# Antibody Fv design against phosphoribosyl-ATP pyrophosphatase

Target, phosphoribosyl-ATP pyrophosphatase from Pseudomonadota: MSEFDALLKELYELVRERKDSGMNNSYTAALFKKGRSRIAQKVGEEAVETVIAAMKGDKKELIDESADLMFHLFVLLAEADVTLDEVIYELQKRRMKRDNDRD

Starting Fv, numbered sequentially along each chain: VH: QVQLVQSGGEVKKPGASVKVSCKASGYTFTDYTISWVRQAPGQGLEWMGWINPGDGDTNYEQKFQGRVTMTTDTSTGTAYMELRSLTSDDTAVYYCARRAYLEKTGTDISAFGVWGQGTTVTVSS VL: DIQLTQSPDSLAVSLGERATINCKSSQSDPENHYLEILIAWYQQKPGQPPKLLIYWASSRFSGVPDRFSGSGSGTDFTLTISSLQAEDVAVYYCQQSTLYSVTFGGGTKVDIK

Backbone model:
Amino acid sequence: MSEFDALLKELYELVRERKDSGMNNSYTAALFKKGRSRIAQKVGEEAVETVIAAMKGDKKELIDESADLMFHLFVLLAEADVTLDEVIYELQKRRMKRDNDRD
Amino acid sequence: QVQLVQSGGEVKKPGASVKVSCKASGYTFTDYTISWVRQAPGQGLEWMGWINPGDGDTNYEQKFQGRVTMTTDTSTGTAYMELRSLTSDDTAVYYCARRAYLEKTGTDISAFGVWGQGTTVTVSS
Amino acid sequence: DIQLTQSPDSLAVSLGERATINCKSSQSDPENHYLEILIAWYQQKPGQPPKLLIYWASSRFSGVPDRFSGSGSGTDFTLTISSLQAEDVAVYYCQQSTLYSVTFGGGTKVDIK
């Protein structure tokens, strides 16, 4: 398993742990207490910030905003009880269908 | 049990090289990188780099580029760290370490949960 | 490159009292809310390798007494020992990792007053 795969899984599991913990002294746990509407709003905000960074041509900012977007997406997935594996499986299914259509 | 067992202490002269071994057991050796961390007497922890036994890939801290070589022997489950052109500043305890696994959730984490016992390398004239 | 600044360098605390150790990351973006995944705390006693106490900034590793707690977000992180015991005399290190590198704080020596 690559270090990238391990890091992404670790991030999702941290997010999941914060959902279940009920602690108040982390940003992630506070997001879950605020609820789905606030989490979805953060995803939209980070998506807009990512687009703005891309249009400015600022590579460092684009990397930072992309990381923020991915993080908040994982929070939304966990809040809705969607696993990271389910998302990856959907991507794999679409790739296999695309390959079969070419052949 | 997951274990990392290191080779014994060594005394070296300036300009020599040292090669420290770290024998892994209790897990699939090629599934985890091995990091090397050293600690000079009375000093803090200093990360030196990692090696991935699965593909042989390495990543060395800039300070050690050109002086360190990390290798593995997958048939014995052993990692090696060789440090060349030793000076008295290289006197330290050298540790190998592997990231922790959370059995409750089946999750690998970035923190080091498994450490070797340390190998003391003394460089003196 | 990331730098971790620990404070204080040493502290002495009476048995049963609270010990507090701080770790500050040089990461330039304080809006980076996921730095906690990268933050760990270790205890090291003389002649022994480091022992993992806290991962993900605030999660206790298996077998670690609950008097040890971690907190913090952004770039500022704290290890707290709520009621210091004799066996807690040690040096404590924070760590931040990335995909390609690992940085340790300079260490904090904790002694009994």
């Amino acid at each position: 398993m690559s270090e990238f795969d391990a890091l992404l899984k670790e991030l999702y599991e941290l997010v999941r742990e914060r959902k279940d913990s009920g602690m108040n002294n982390s940003y992630t746990a506070a997001l879950f207490k605020k609820g789905r509407s606030r989490i979805a709003q953060k995803v939209g905000e980070e998506a807009v910030e990512t687009v703005i960074a891309a249009m400015k041509g600022d590579k460092k900012e684009l990397i930072d905003e992309s990381a923020d977007l991915m993080f908040h997406l994982f929070v939304l997935l966990a809040e809705a009880d969607v696993t990271l594996d389910e998302v990856i499986y959907e991507l794999q299914k679409r790739r296999m269908k695309r390959d079969n259509d070419r052949d | 049990q997951v274990q990392l067992v290191q080779s014994g202490g060594e005394v070296k002269k300036p300009g020599a090289s040292v090669k420290v071994s770290c024998k892994a057991s209790g897990y699939t050796f090629t599934d985890y990188t091995i990091s090397w961390v050293r600690q000079a007497p009375g000093q803090g922890l200093e990360w030196m780099g990692w090696i991935n036994p699965g593909d042989g890939d390495t990543n060395y801290e800039q300070k050690f580029q050109g002086r360190v070589t990390m290798t593995t022997d997958t048939s014995t489950g052993t990692a090696y760290m060789e440090l060349r052109s030793l000076t008295s500043d290289d006197t330290a305890v050298y540790y190998c370490a592997r990231r922790a696994y959370l059995e409750k959730t089946g999750t690998d984490i970035s923190a080091f949960g498994v450490w070797g016992q340390g190998t003391t390398v003394t460089v003196s004239s | 490159d990331i730098q971790l600044t620990q404070s204080p360098d040493s502290l002495a605390v009476s048995l049963g009292e609270r010990a507090t150790i701080n770790c500050k990351s040089s990461q330039s973006d304080p809006e980076n809310h996921y730095l906690e995944i990268l933050i760990a705390w270790y205890q090291q006693k003389p002649g022994q390798p480091p022992k993992l106490l806290i991962y993900w900034a605030s999660s206790r590793f298996s077998g670690v007494p609950d008097r040890f707690s971690g907190s913090g977000s952004g770039t500022d992180f704290t290890l707290t020992i709520s009621s210091l015991q004799a066996e807690d005399v040690a040096v404590y290190y924070c760590q931040q990792s990335t995909l390609y590198s690992v940085t340790f704080g300079g260490g904090t020596k904790v002694d009994i007053k």

All structures and outcomes here are computational predictions, and none has been confirmed by experiment.

## CDR-H3, CDR-L3 and neighbouring loops

Step 1, VH T107Y/VL L99H, sharply reduces predicted binding. In the starting design, VH Thr107 in CDR-H3 rests against target Glu13, and VL Leu99 in CDR-L3 against target Glu3 and Phe4. With rings at both positions, the Fv cannot be placed reliably on the target, so neither swap can be singled out.

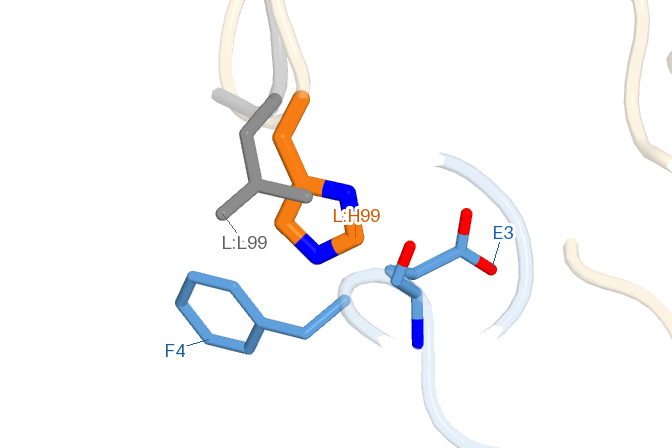
VL L99H overlaid on the earlier pose, with the old side chain in gray, the new one in orange, and target Glu3 and Phe4 in blue. Here and below, any dashes link polar atoms that lie close in one sampled model; the text follows the consensus of the predictions, so the two can differ.

Step 2, VH T33Q/VL Y34H/VL L35F, gives a far poorer predicted binder. Beforehand, VH Thr33 in CDR-H1 touches target Glu3. In CDR-L1, VL Tyr34 lies on target Ala67 and Phe71, while VL Leu35 has no stable partner. The variant's placement is too uncertain to reveal a cause, and the starting design remains the baseline.

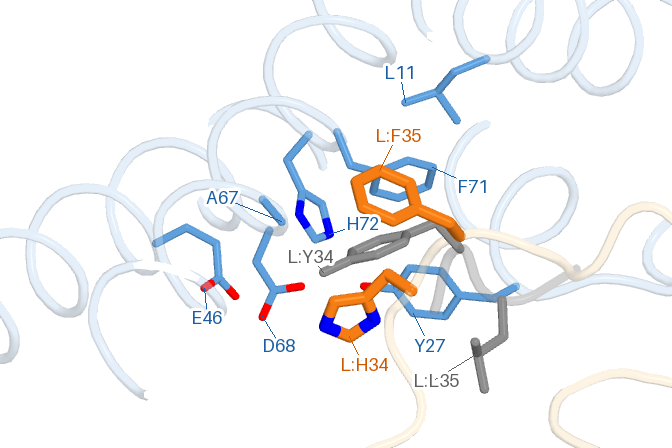
VL Y34H/L35F, shown with target residues including Leu11, Tyr27, Ala67 and Phe71.

With VH D108P/VL S97R in step 3, predicted binding is improved. VH Asp108 only grazes target Glu10, whereas proline packs against target Met1. VL Ser97 has no regular contact, but arginine forms a salt bridge to target Glu3, which also gains a hydrogen bond from VH Thr33. VL Ser58 loses its hydrogen bond to target Arg18. Removing an acid and adding a base plausibly suits this acidic helix, and the pair enters the baseline together.

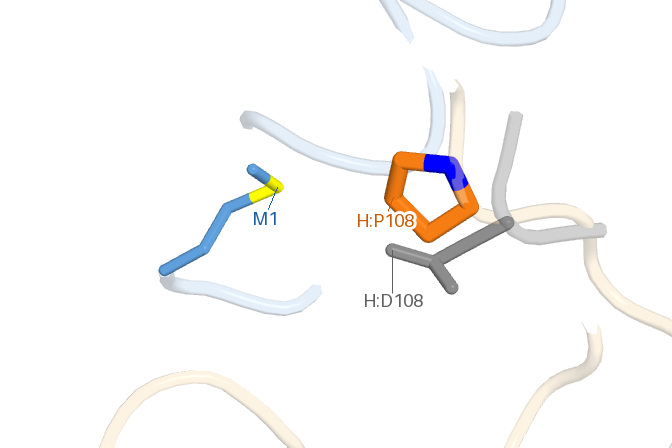
VH D108P beside target Met1.

## CDR-L1 and the surface around target Arg18 and Phe71

Step 4, VL E36D, leaves predicted binding essentially unchanged and is not kept. The shorter acid loses the salt bridge to target Arg18. Hydrogen bonds appear from VL Ser59 to target Glu17 and from VL Ser73 to the backbone of target Asn25, and these may compensate.

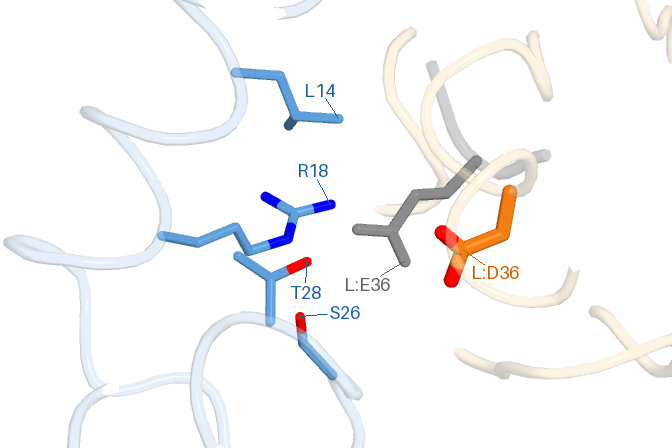
VL E36D with target Leu14, Arg18, Ser26 and Thr28.

Step 5 makes VL Y34H alone, and the modelled interaction gets stronger. In the baseline, tyrosine touches only target Phe71, while the smaller histidine ring sits among target Tyr27, Phe71 and His72, suggesting a better fit to this aromatic cluster. VL Leu35 now reaches target Phe71 and VH Pro108 reaches target Ala6, although VL Ile37 loses its packing. The swap is carried forward, so its part in step 2 was a poor guide to its own effect.

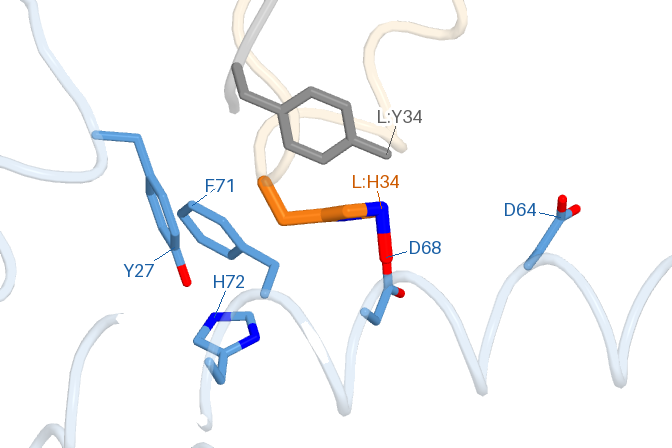
VL Y34H near target Tyr27, Phe71 and His72, with the old binder overlaid on the new pose.

The step 6 variant, VH R99Q/VL H34N/VL L99D, is predicted to bind much worse. It removes the charge that pairs VH Arg99 with target Glu3, the VL His34 ring in the aromatic cluster, and the leucine lying on target Glu3, Phe4 and Leu7. No dependable pose results. Repulsion between the new aspartate and target Glu3 is one possible cause among several.

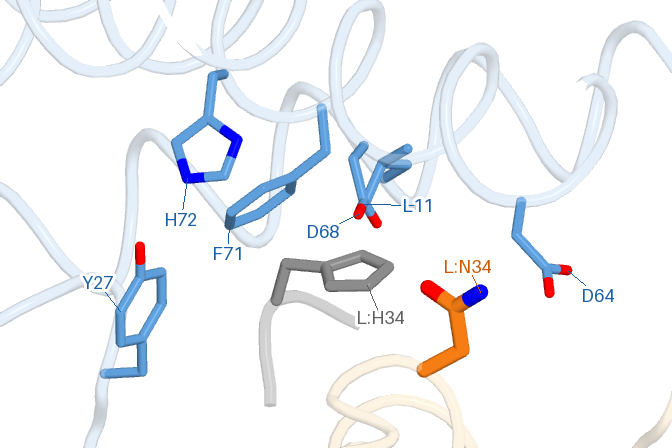
VL H34N overlaid on the earlier pose, near target Tyr27, Phe71 and His72.

## CDR-H3 beside target Glu13

Step 7, VH T107H, is expected to hurt binding. Histidine touches target Glu13 as threonine does, but the Fv shifts. Contacts gained in step 5 disappear, including VL Leu35 on target Phe71 and VH Pro108 on target Ala6, while VL Ile37 recovers some packing. The rigid ring may be hard to accommodate without moving other loops.

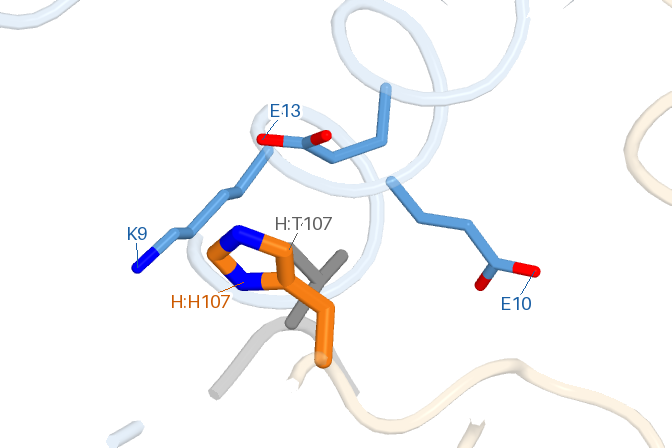
VH T107H with target Lys9, Glu10 and Glu13.

In step 8, VH T107R/VL E36D/VL L99K makes the modelled interaction far weaker. The original residues meet target Glu13, Leu14 and Arg18, and the patch around Phe4, but the variant has no credible placement. Since VL E36D alone was neutral on an earlier baseline, suspicion falls on the new positive charges, perhaps lysine beside the nonpolar target Phe4 and Leu7. The step 5 design remains the baseline.

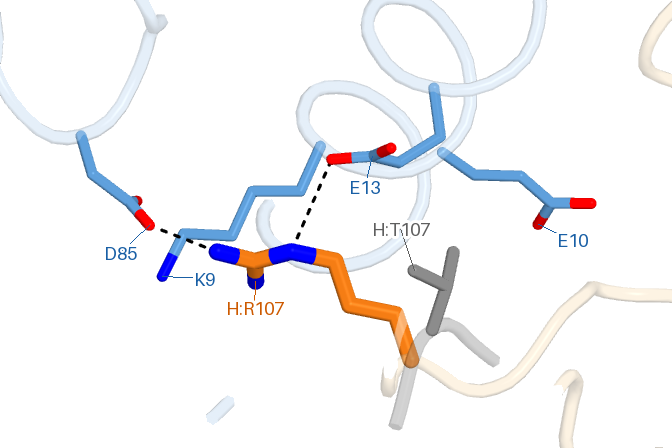
VH T107R with target Lys9, Glu10, Glu13 and Asp85.

## The hydrophobic patch around target Leu11

Step 9, VH F112Y/VL L35F/VL S59K, yields a better predicted binder and becomes the baseline. Where VL Leu35 touches only target Phe71, phenylalanine spans target Leu11, Val15, Phe71 and Phe74. In CDR-L2, VL Lys59 turns a glancing contact with target Glu17 into packing and a salt bridge. VH residue 112 has no persistent target contact before or after. Fuller hydrophobic packing and charge pairing are both likely contributors, though no swap is isolated.

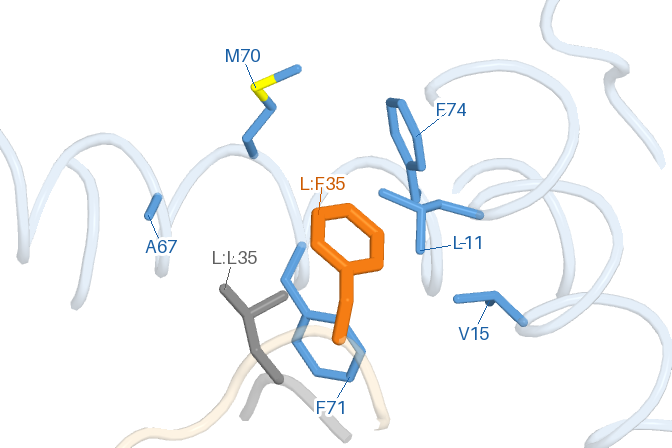
VL L35F among target residues including Leu11, Val15, Phe71 and Phe74.

Predicted binding is reduced by VL L38V in step 10. This CDR-L1 leucine lies against target Glu10 and Leu11, whereas valine only brushes target Glu10 and Leu14. VL Phe35 also loses target Val15 and Phe74, suggesting that the longer side chain helps seat the nearby ring.

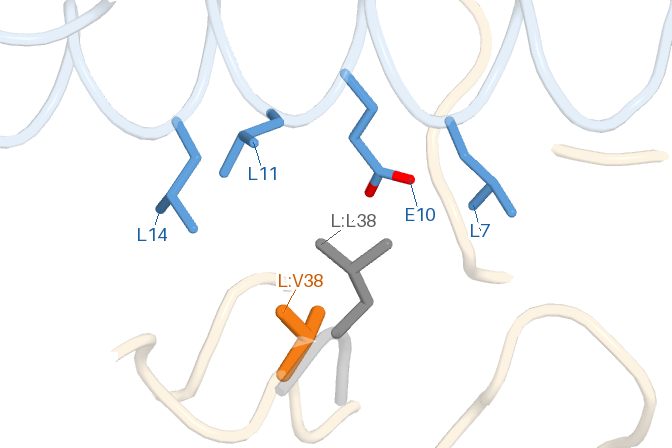
VL L38V with target Leu7, Glu10, Leu11 and Leu14.

Step 11, VH T33Q/VL N32G, weakens the modelled interaction. Glutamine keeps the hydrogen bond to target Glu3 but loses threonine's packing, and glycine gives up a faint contact with target Asp68. VL Phe35 again loses target Val15 and Phe74, and VL Leu38 leaves target Leu11. Glycine may loosen CDR-L1, but either swap could be responsible.

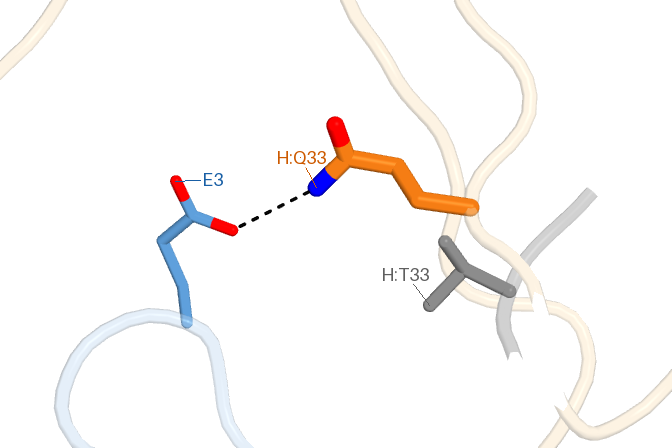
VH T33Q beside target Glu3.

## CDR-H3 along the target's first helix

With VH G106V in step 12, predicted binding is about the same. Neither residue engages the target steadily. VH Thr105 takes over from VH Leu102 and Thr107 against target Glu13, and VH Pro108 leaves target Met1, so the loop seems to rearrange without net benefit.

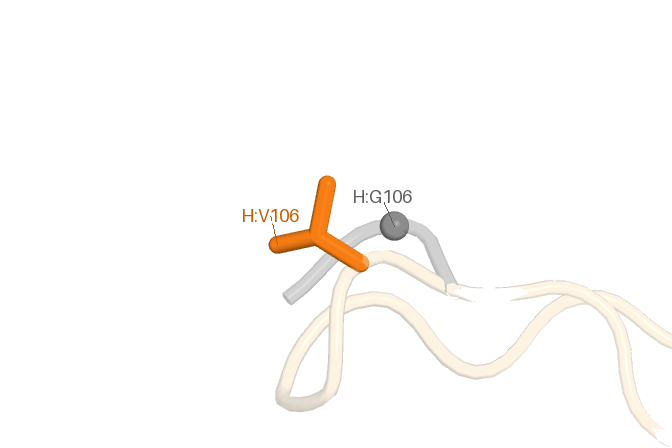
VH G106V, with no target residue near enough to draw.

Step 13, VH T107V, is expected neither to help nor to hurt. Valine resembles threonine in shape and keeps its contacts with target Lys9 and Glu13, which implies that the hydroxyl adds little.

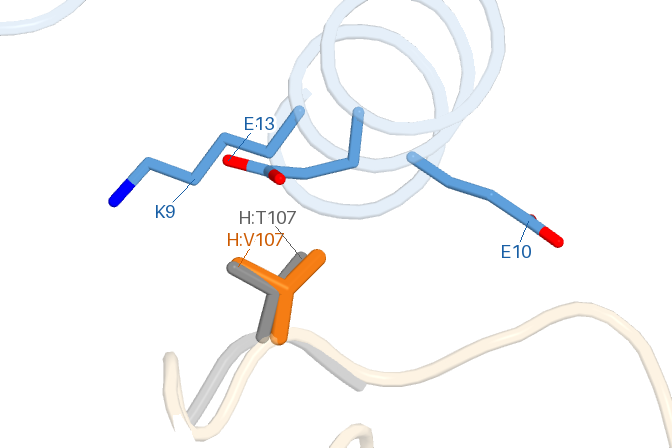
VH T107V with target Lys9, Glu10 and Glu13.

Step 14, VH T107V/VL S101T, also leaves predicted binding unchanged. Valine again preserves the packing, and neither serine nor threonine at VL 101 in CDR-L3 has a lasting target contact. VL Glu36 loses its packing against target Arg18 at no evident cost.

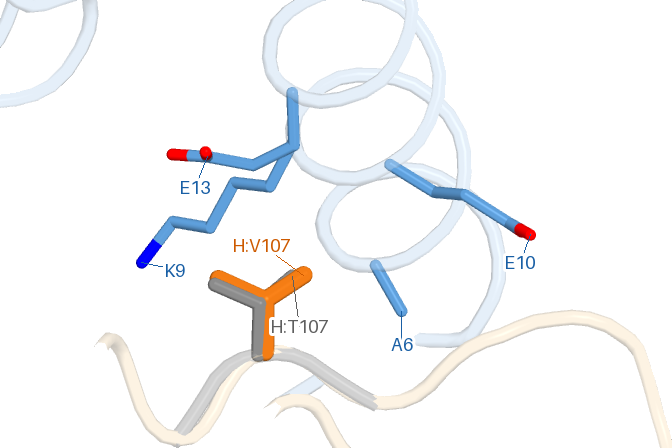
VH T107V with target Ala6, Lys9, Glu10 and Glu13.

The step 15 variant, VH W50M/T107R, is predicted to bind about as well as the baseline. In CDR-H2, methionine touches target Glu3 as tryptophan does. Arginine forms salt bridges to target Glu13 and Asp85 but approaches target Lys9, whose like charge may cancel the gain. Its tolerance here points toward VL L99K, or the combination, as the trouble in step 8. The baseline is still the step 9 design.

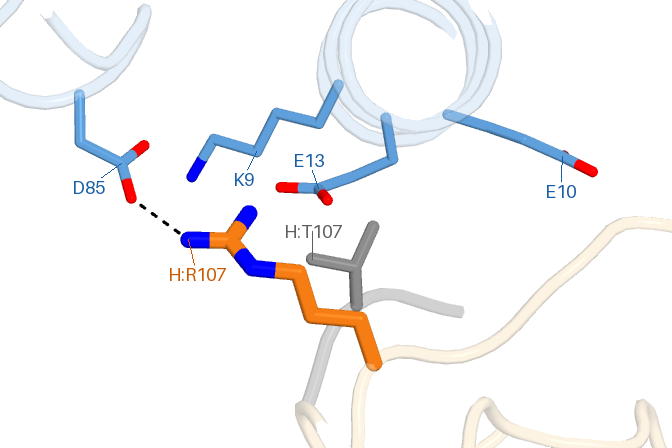
VH T107R near target Lys9, Glu10, Glu13 and Asp85.

## Contacts at target Glu10, Leu11 and Glu17

Step 16, VH S110R/VL F35H/VL K59R, greatly reduces predicted binding. In CDR-H3, VH Arg110 keeps the backbone hydrogen bond to target Glu10 and packs against target Leu7 and Glu10, but serine's side-chain hydrogen bond is gone. VL His35 holds none of phenylalanine's hydrophobic contacts, and VL Leu38 disengages too. VL Arg59 retains the salt bridge to target Glu17. A polar ring facing a nonpolar patch is a likely cause, although the VH swap may share the blame.

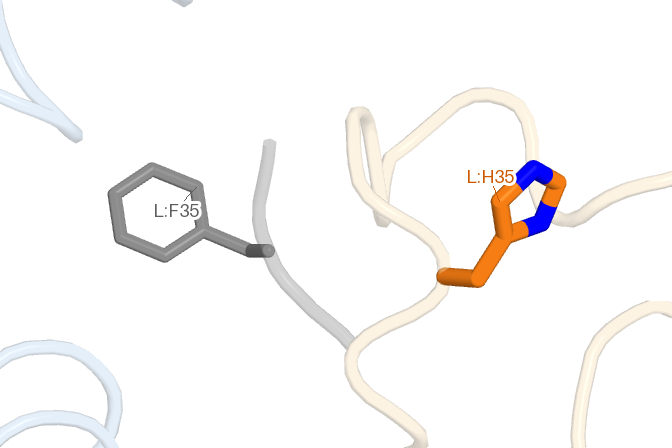
VL F35H with the old binder overlaid on the new pose and no target residue near enough to draw.

## The interface as a whole

The best design is that of step 9, carrying VH D108P/F112Y and VL Y34H/L35F/S59K/S97R. It is predicted to bind far better than the starting Fv, with moderate confidence in the modelled interface.

Final sequence: VH: QVQLVQSGGEVKKPGASVKVSCKASGYTFTDYTISWVRQAPGQGLEWMGWINPGDGDTNYEQKFQGRVTMTTDTSTGTAYMELRSLTSDDTAVYYCARRAYLEKTGTPISAYGVWGQGTTVTVSS VL: DIQLTQSPDSLAVSLGERATINCKSSQSDPENHHFEILIAWYQQKPGQPPKLLIYWASKRFSGVPDRFSGSGSGTDFTLTISSLQAEDVAVYYCQQRTLYSVTFGGGTKVDIK

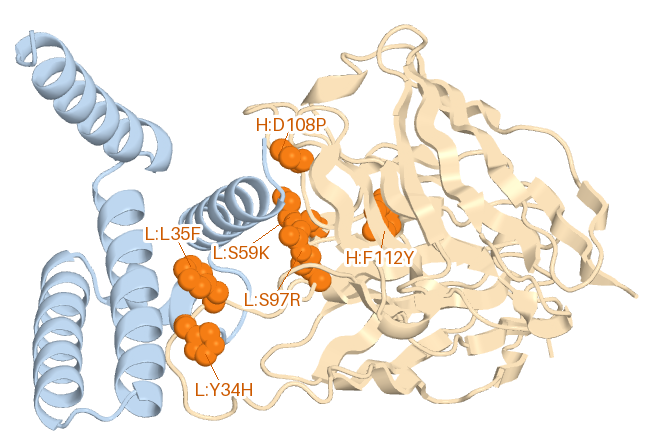
The final complex, with the target in pale blue, the binder in pale orange and side chains that differ from the start as orange spheres.

The predictions favor a large nonpolar ring at VL 35 against target Leu11, Val15, Phe71 and Phe74, supported by leucine at VL 38. Histidine is preferred to tyrosine at VL 34, although it keeps no steady contact in the final model.

Along the target's acidic first helix, the favored design offers positive charges and hydrogen-bond donors. VL Arg97, VH Arg99 and VH Thr33 meet target Glu3, VH Ser110 and VL Trp56 meet target Glu10, and VL Lys59 meets target Glu17. These roles are inferred from contacts and combined swaps. Extra salt bridges do not always improve predicted binding, and VH 107 does as well with compact threonine or valine.

The predictions argue against histidine at VH 107 and shortening VL 38 to valine. Less directly, because these swaps come only in combinations, they also disfavor a polar ring at VL 35, arginine at VH 110, and polar or charged replacements for VL Leu99.